# Antibody Fv substitutions against an ArsR family regulator

The target was an ArsR family transcriptional regulator from Halobacteria.

Target sequence: MSEEVAATSFEACLEALGHVERRRLLLSLLNGTSDEDRAVTLDQLDSDAEDETLKLSMHHVHLPKLEESGFIDANRQEHFVTRGPRFNEIQPLLELLDNNRGQLPDGWV

Starting Fv, with VH and VL each numbered sequentially: VH: QITLKESGPTLVKPTQTLTLTCTVSGFSLTHYRVHWIRQPPGKALEWLGVIGPRGITGYNAAFMSRLTITKDNSKNQVVLTMNNMDPVDTATYYCARDDNVPYAFDYWGQGTLVTVSS VL: DIQMTQSPSSLSASVGDRVTITCKASQDVRDAVAWYQQKPGKAPKLLIYDASNRHTGVPDRFSGSGYGTDFTFTISSLQPEDIATYFCQQNRYQPWTFGQGTKLEIK

Modelled complex:
Amino acid sequence: MSEEVAATSFEACLEALGHVERRRLLLSLLNGTSDEDRAVTLDQLDSDAEDETLKLSMHHVHLPKLEESGFIDANRQEHFVTRGPRFNEIQPLLELLDNNRGQLPDGWV
Amino acid sequence: QITLKESGPTLVKPTQTLTLTCTVSGFSLTHYRVHWIRQPPGKALEWLGVIGPRGITGYNAAFMSRLTITKDNSKNQVVLTMNNMDPVDTATYYCARDDNVPYAFDYWGQGTLVTVSS
Amino acid sequence: DIQMTQSPSSLSASVGDRVTITCKASQDVRDAVAWYQQKPGKAPKLLIYDASNRHTGVPDRFSGSGYGTDFTFTISSLQPEDIATYFCQQNRYQPWTFGQGTKLEIK
Repeated sequence: MSEEVAATSFEACLEALGHVERRRLLLSLLNGTSDEDRAVTLDQLDSDAEDETLKLSMHHVHLPKLEESGFIDANRQEHFVTRGPRFNEIQPLLELLDNNRGQLPDGWV
Repeated sequence: QITLKESGPTLVKPTQTLTLTCTVSGFSLTHYRVHWIRQPPGKALEWLGVIGPRGITGYNAAFMSRLTITKDNSKNQVVLTMNNMDPVDTATYYCARDDNVPYAFDYWGQGTLVTVSS
Repeated sequence: DIQMTQSPSSLSASVGDRVTITCKASQDVRDAVAWYQQKPGKAPKLLIYDASNRHTGVPDRFSGSGYGTDFTFTISSLQPEDIATYFCQQNRYQPWTFGQGTKLEIK
């Protein structure tokens, strides 16, 4: 019980990647080179949402799903989303996808 | 005022289990990550692991087999448990918080020296 | 694991001198480097994050630069209170790793 979860399963990584908005957020956290890119504000997520349905799904489905796996931490007091304690376990897969964009379907992000 | 303070034994015999407690004040463990980092005498700091707001942990693979981090949000305590201590584990042990910029450690405890010897 | 190699390992300088310490990462960490000051018997203190941003309350004489694998930390005009060990840390790839430190002394 490596103190909750011994290791993140490949299935958990694939589930995290199974929605475009989760892929976009995780890639934003992967590729950041500044304060804004290393942490994503909740206001920025809300501003980027195309409609209220997407905004609600980010807050009630996508953020919690990524939090449960430890890939992100959402600090709702300070209004930031950052890499979580287990981001390193999904990071190689994110890099694989990011380094091979030309082989992926349009709209994968 | 944000503070962290390590407490626990300063002398441990080889093969014994070390338990250290980090007591925090001025911030909530439900909103911030807390890390354990150690510094062997005269050597570089070594990151051991982290526990997040939801209680999910991440560990340095080099220590993962004998390391457990837990917390009690209501007591403002984060606990490090490290099994099978060896003299090479002699170090000053710190707990630290990262800020909203992940994994740059903005607040540290004063540290506690743990000596592992017969 | 990413190795962070600092140079020099120790350094003596006079008050008022410009001091430069370098840190090389074994692979690309972009700008994910922090610099710390540690005085004897004390916990580290964060000075620089994201390679070049000063943490709140850090004097202007402390600065950093770099991207990728090569990073530089500079004290523009050394003060007596700057006697300490300085070290870098990368925080792009877990485990977060630290340089071995540069011990700074005043002549």

None of these antibodies was made or assayed, so all structures and binding outcomes are predictions.

## 1. VH Val101Tyr, VH Tyr103Asn and VL Arg92Thr

In the starting Fv, the first template, VH Val101 rested against target Arg38, and VH Tyr103 hydrogen-bonded to the backbone of target Gly84. VL Arg92 formed hydrogen bonds with target Leu30 and Arg83.

Predicted binding after these substitutions was far worse than the template's. The mutant could not be placed reliably on the target, and no single substitution could be blamed.

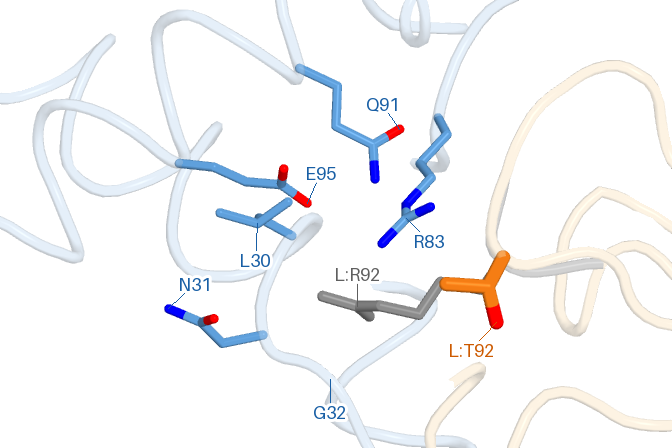
VL Arg92Thr laid onto the template's pose near target Leu30 and Arg83, with the old side chain gray, the new one orange and target residues blue. The close-ups each come from a single predicted structure, whose polar contacts are dashed; the text follows the consensus of the predictions, so the two can differ.

## 2. VH Tyr59Arg, VH Val101Thr and VL Arg92Asn

VH Tyr59 had no stable contact, VH Val101 touched target Arg38, and VL Arg92 bonded to target Leu30 and Arg83.

With these substitutions, the Fv was predicted to bind far more loosely. No dependable pose emerged to explain why, and the template was kept.

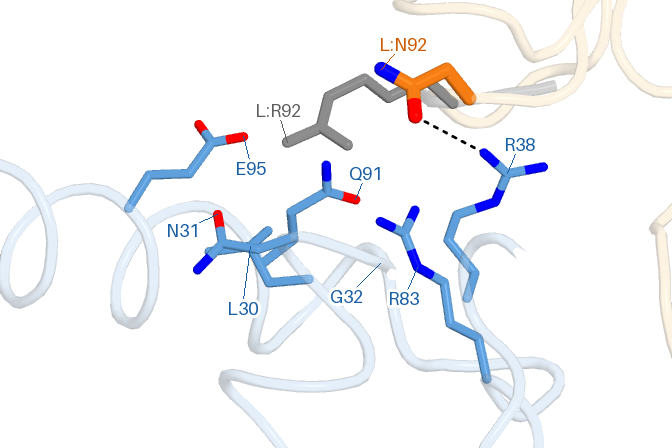
VL Arg92Asn near target Leu30, Arg83 and Glu95.

## 3. VL Tyr49Arg

The framework residue VL Tyr49 only grazed target Arg38.

The expected effect on affinity was detrimental. The pose was uncertain, but a new positive charge may have repelled target Arg38 or competed with it for its salt-bridge partner, VL Asp50.

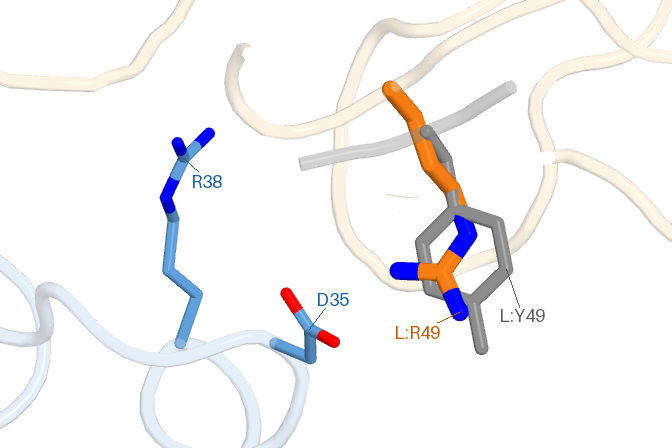
VL Tyr49Arg near target Asp35 and Arg38.

## 4. VH Thr57Glu, Gly58Phe and Asn100Tyr

The backbone of VH Thr57 hydrogen-bonded to target Arg86, VH Gly58 brushed target Pro85, and VH Asn100 lay against target Phe80.

For this mutant, modelled binding deteriorated sharply, leaving no trustworthy pose. Two added aromatic rings may have crowded the interface, although neither was tried alone.

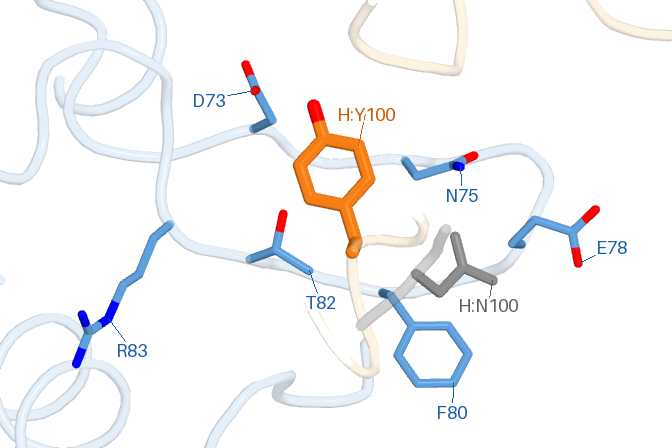
VH Asn100Tyr laid onto the template's pose near target Asn75, Phe80 and Thr82.

## 5. VH Arg33Tyr and VL Asp31Gln

VH Arg33 formed a salt bridge with target Asp73 and hydrogen bonds to target Thr82 and the Arg83 backbone. VL Asp31 touched target Thr33.

Compared with the template, the mutant was predicted to bind more weakly. Its contacts were unresolved, but tyrosine cannot replace arginine's charge or multiple hydrogen-bond donors, which plausibly contributed.

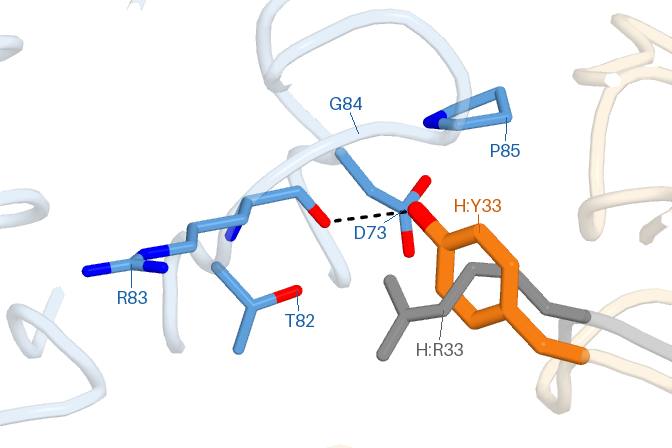
VH Arg33Tyr near target Asp73, Thr82 and Arg83.

## 6. VH Arg33Asp and Thr57His

VH Arg33 linked target Asp73, Thr82 and Arg83, while the VH Thr57 backbone held target Arg86.

Computed binding was far poorer than the template's, and the Fv had no clear placement. A carboxylate facing target Asp73 would probably turn attraction into repulsion, though the histidine's share was unknown.

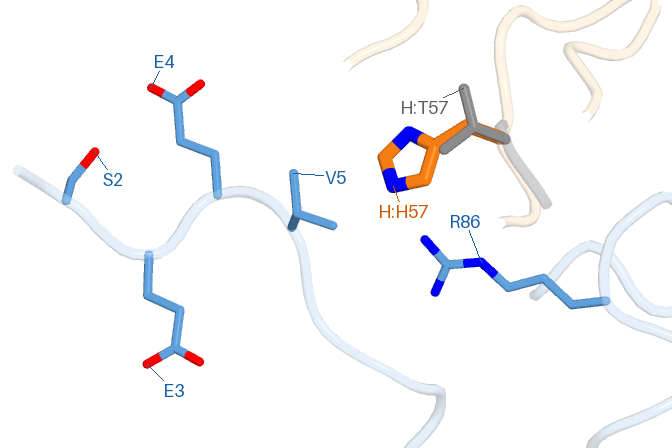
VH Thr57His near target Glu4, Val5 and Arg86.

## 7. VH Arg54Lys and Ala104Ser

VH Arg54 leaned on target Glu67, whereas VH Ala104 made no lasting target contact.

Once these substitutions were made, the Fv was predicted to bind more tightly, and it became the template. VH Lys54 kept the positive charge but only skimmed target Glu67, and VH Ser104 had no steady partner. VH Tyr103 gained packing against target Arg83. A subtle adjustment of CDR-H3 may have helped, but neither substitution could be credited individually.

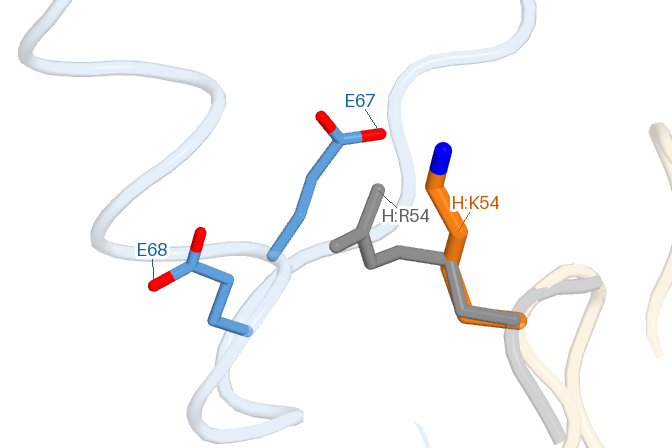
VH Arg54Lys near target Glu67 and Glu68.

## 8. VH Asn100Lys

VH Asn100, in CDR-H3, sat against target Phe80.

The predicted effect on affinity was unfavorable. Lysine retained that contact and reached target Ala39, but VH Arg33 lost packing against target Pro85, and VL Gln94 lost a hydrogen bond to target Asn88. Accommodating the longer, charged side chain may have cost more elsewhere than it gained locally.

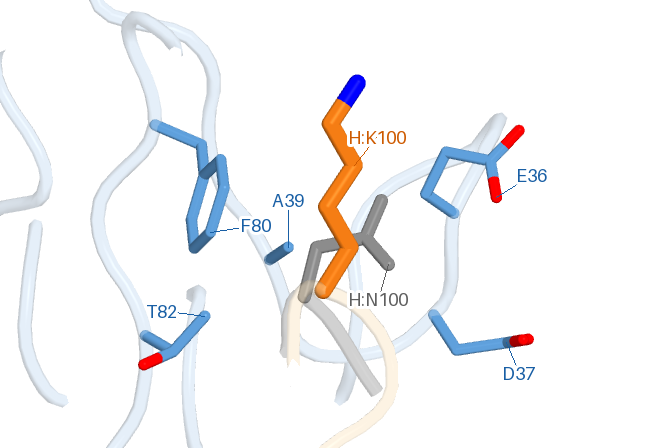
VH Asn100Lys near target Ala39 and Phe80.

## 9. VH Tyr32Gln, Ile56Glu and Asn100Ile

VH Tyr32 lightly touched target Asn75, Gln77 and Glu78. VH Ile56 nestled against target Glu68, Gly70 and Arg86, and VH Asn100 against target Phe80.

Binding was predicted to deteriorate greatly, with no reliable pose. Placing an acid beside target Glu68 was one possible cause among the three changes.

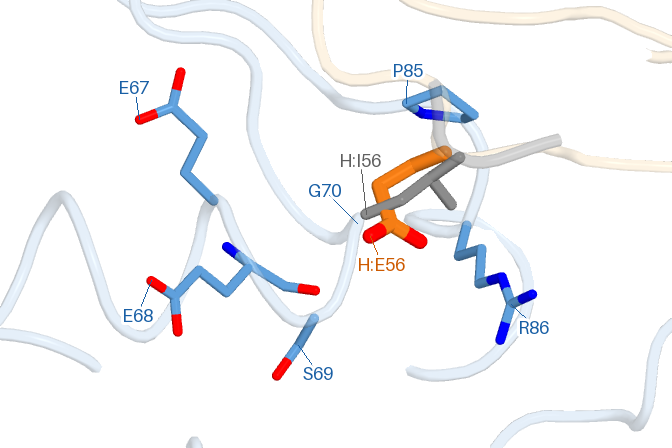
VH Ile56Glu near target Glu68, Gly70 and Arg86.

## 10. VL Ala32Glu

VL Ala32, in CDR-L1, scarcely reached target Arg38.

Set against the template, this mutant was predicted to bind tighter, and it was carried forward. Glutamate packed against target Arg38 and formed salt bridges with both Arg38 and Arg83, so its reach and negative charge probably explained the gain. Elsewhere, VH Lys54 settled against target Glu67, and VL Arg92 regained a hydrogen bond to target Leu30, albeit close to the like charge of target Arg83.

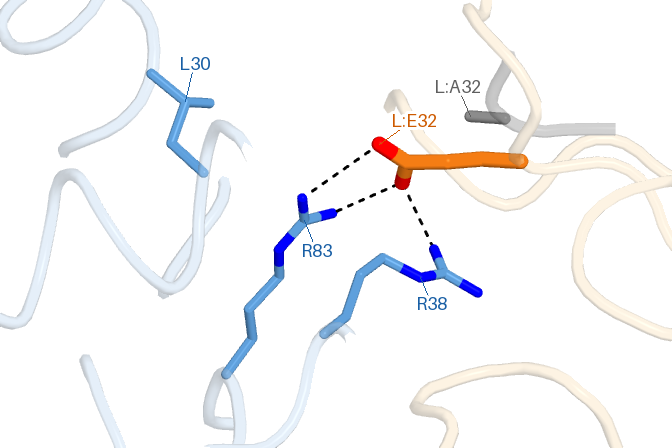
VL Ala32Glu near target Leu30, Arg38 and Arg83.

## 11. VH Asp99Gly, VL Arg92Leu and VL Trp96Ser

VH Asp99 grazed target Phe80 and Thr82, and VL Trp96 had no stable contact. VL Arg92 hydrogen-bonded to target Leu30 and Gln91 and paired with target Glu95, but lay near the positive target Arg83.

Predicted binding was better than the template's, and all three substitutions were kept. VL Leu92 retained only the backbone hydrogen bond to target Gln91, while VH Gly99 and VL Ser96 added no contacts. VL Asp31 gained a salt bridge with target Arg38, although VL Arg30 now lay near target Arg83 and VH lost some contacts with target Arg83, Gly84 and Pro85. Better charge pairing may have outweighed the losses, but these mixed changes did not establish a cause.

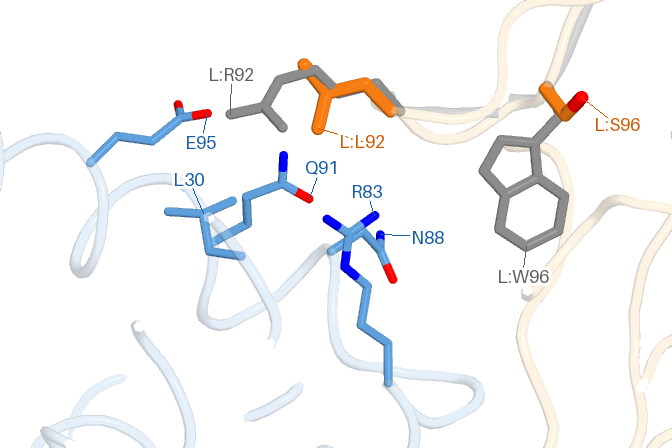
VL Arg92Leu and Trp96Ser with target Arg83, Asn88, Gln91 and Glu95.

## 12. VH Pro53Lys

VH Pro53, in CDR-H2, pressed against target Asp73.

With lysine there, the Fv was expected to bind far more loosely, and its placement was uncertain. Despite the nearby acid, proline's compact shape and restraint on the loop apparently mattered more than a complementary charge.

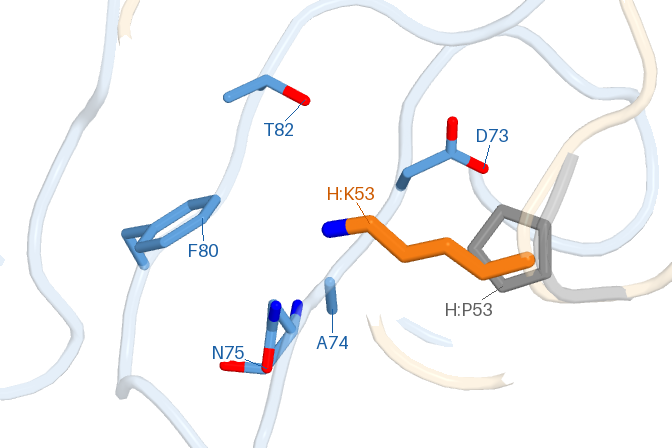
VH Pro53Lys laid onto the template's pose near target Asp73, Asn75 and Phe80.

## 13. VH Tyr59Ala and VL Tyr93Arg

VH Tyr59 now touched target Val5. VL Tyr93 lay along target Gln91 and Glu95, hydrogen-bonding to the latter.

The computed effect on affinity was severely detrimental. The pose shifted, with VL Arg93 forming a salt bridge to target Asp106 and VH Ala59 brushing target Asn99 and Asn100. Losing either aromatic ring, or both, may have unseated the Fv.

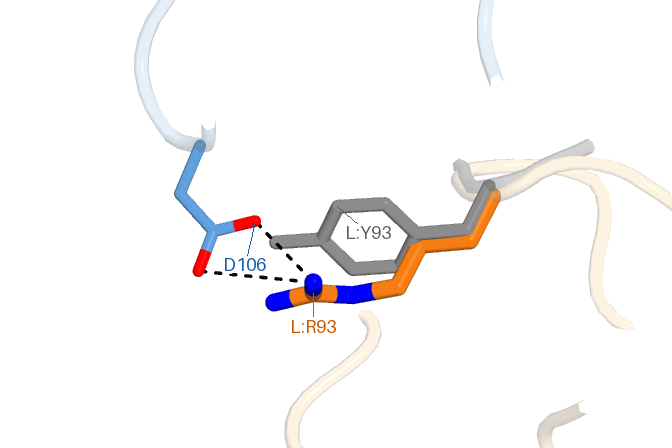
VL Tyr93Arg near target Asp106, with the template laid onto the mutant's pose.

## 14. VH Ile56Gln

VH Ile56 fitted against target Gly70 and Arg86.

For this mutant, predicted binding declined steeply. The Fv adopted a different pose, where VH Gln56 touched target Glu95 and Leu96 and made a backbone hydrogen bond to target Asn99. Like the earlier mutant containing glutamate here, this suggested that the original site favored nonpolar packing.

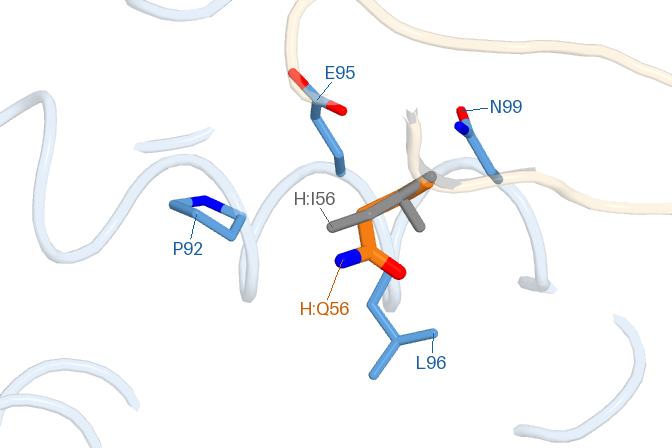
VH Ile56Gln near target Glu95, Leu96 and Asn99, with the template laid onto the mutant's pose.

## 15. VL Glu32Pro

VL Glu32 bridged target Arg38 and Arg83.

Relative to the template, the mutant was predicted to bind much more weakly. It docked differently, and proline made no steady contact. Losing both salt bridges probably mattered, and because alanine had supported the original pose, proline may also have distorted the loop.

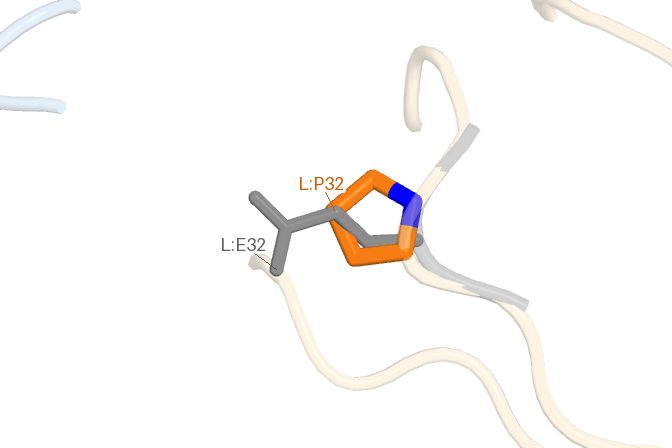
VL Glu32Pro, with the template laid onto the mutant's pose and no target residue close enough to draw.

## 16. VH Pro102Asp

VH Pro102, in CDR-H3, rested on target Thr82.

Modelled binding after this substitution was far worse than the template's. In a shifted pose, aspartate only grazed target Arg38, and VL Asp31 lost its salt bridge to that residue. New contacts from VH Val101 to target Ala39 and Phe80, and from VH Tyr103 to target Arg83, did not compensate. Proline probably supplied both packing and loop shape.

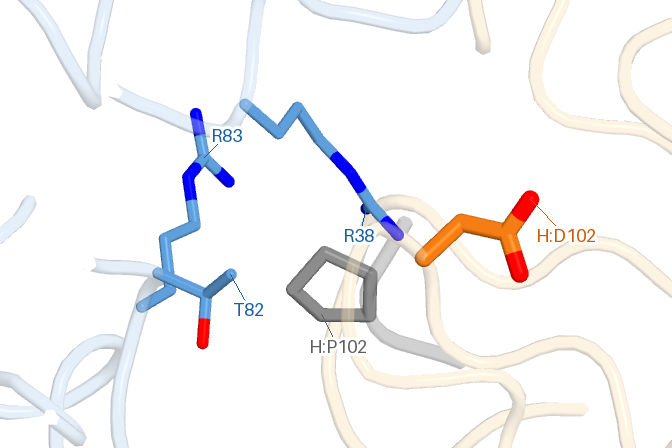
VH Pro102Asp near target Arg38, Thr82 and Arg83.

## 17. VH Lys54Glu

VH Lys54 lay against target Glu67.

Once its charge was reversed, the Fv was predicted to bind much more loosely. It took a different pose, with VH Glu54 against target Gln91, Pro92 and the like-charged Glu95. Since both arginine and lysine had fitted the original site, repulsion from target Glu67 and Glu68 was a likely cause.

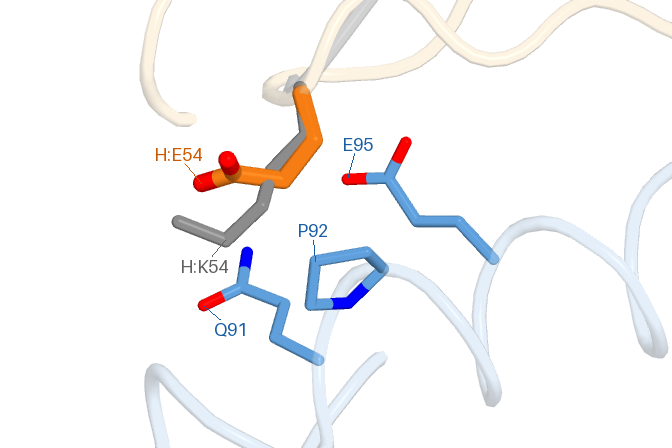
VH Lys54Glu near target Gln91, Pro92 and Glu95, with the template laid onto the mutant's pose.

## 18. VH Arg33Leu, VL Tyr93Arg and VL Gln94Leu

VH Arg33 engaged target Asp73, Thr82 and Arg83. VL Tyr93 contacted target Gln91 and Glu95, and VL Gln94 touched target Asn88.

The expected effect on affinity was strongly detrimental, and no convincing pose emerged. Removing polar contacts from both chains probably contributed, though the individual effects could not be separated.

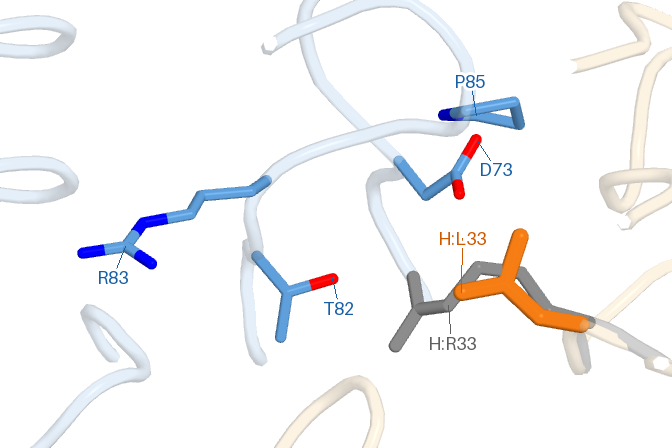
VH Arg33Leu laid onto the template's pose near target Asp73, Thr82 and Arg83.

## The final design and the target's preferences

The best design was mutant 11, which carried VH Arg54Lys, Asp99Gly and Ala104Ser together with VL Ala32Glu, Arg92Leu and Trp96Ser. It was predicted to bind far better than the starting Fv, with a confidently modelled interface.

Final sequence: VH: QITLKESGPTLVKPTQTLTLTCTVSGFSLTHYRVHWIRQPPGKALEWLGVIGPKGITGYNAAFMSRLTITKDNSKNQVVLTMNNMDPVDTATYYCARDGNVPYSFDYWGQGTLVTVSS VL: DIQMTQSPSSLSASVGDRVTITCKASQDVRDEVAWYQQKPGKAPKLLIYDASNRHTGVPDRFSGSGYGTDFTFTISSLQPEDIATYFCQQNLYQPSTFGQGTKLEIK

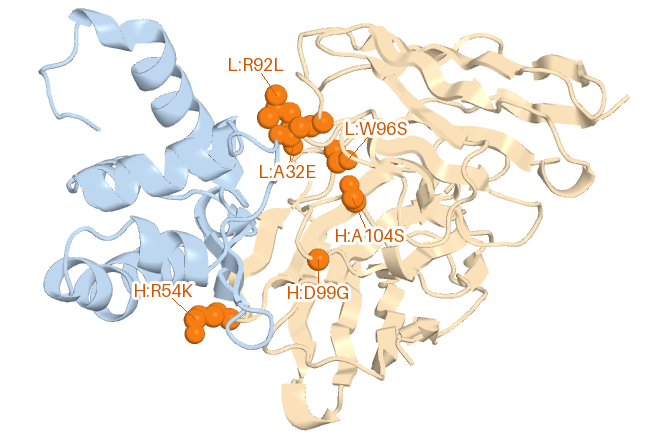
The final complex, with the target pale blue, the Fv pale orange and side chains that differ from the start shown as orange spheres.

On VL, the predictions favored acids facing the target's arginines: Asp31 and Asp50 paired with target Arg38, and Glu32 with both Arg38 and Arg83. VL Ala32Glu was the only retained substitution whose benefit was isolated. The preferred designs also kept the aromatic VL Tyr93 against the target helix bearing Gln91 and Glu95.

On VH, the predictions favored positive residues facing acids, with Arg33 at target Asp73 and Lys54 at target Glu67, although VH Arg33 was only ever changed alongside other residues. They also favored nonpolar VH Ile56 against target Gly70 and Arg86, small, neutral VH Asn100 against target Phe80, and prolines at VH 53 and 102.

The predictions argued against replacing those prolines, making VH 56 polar, or introducing a like charge at VH 54 or VL 49. They favored adding complementary charge where the existing pose and loop shapes could accommodate it.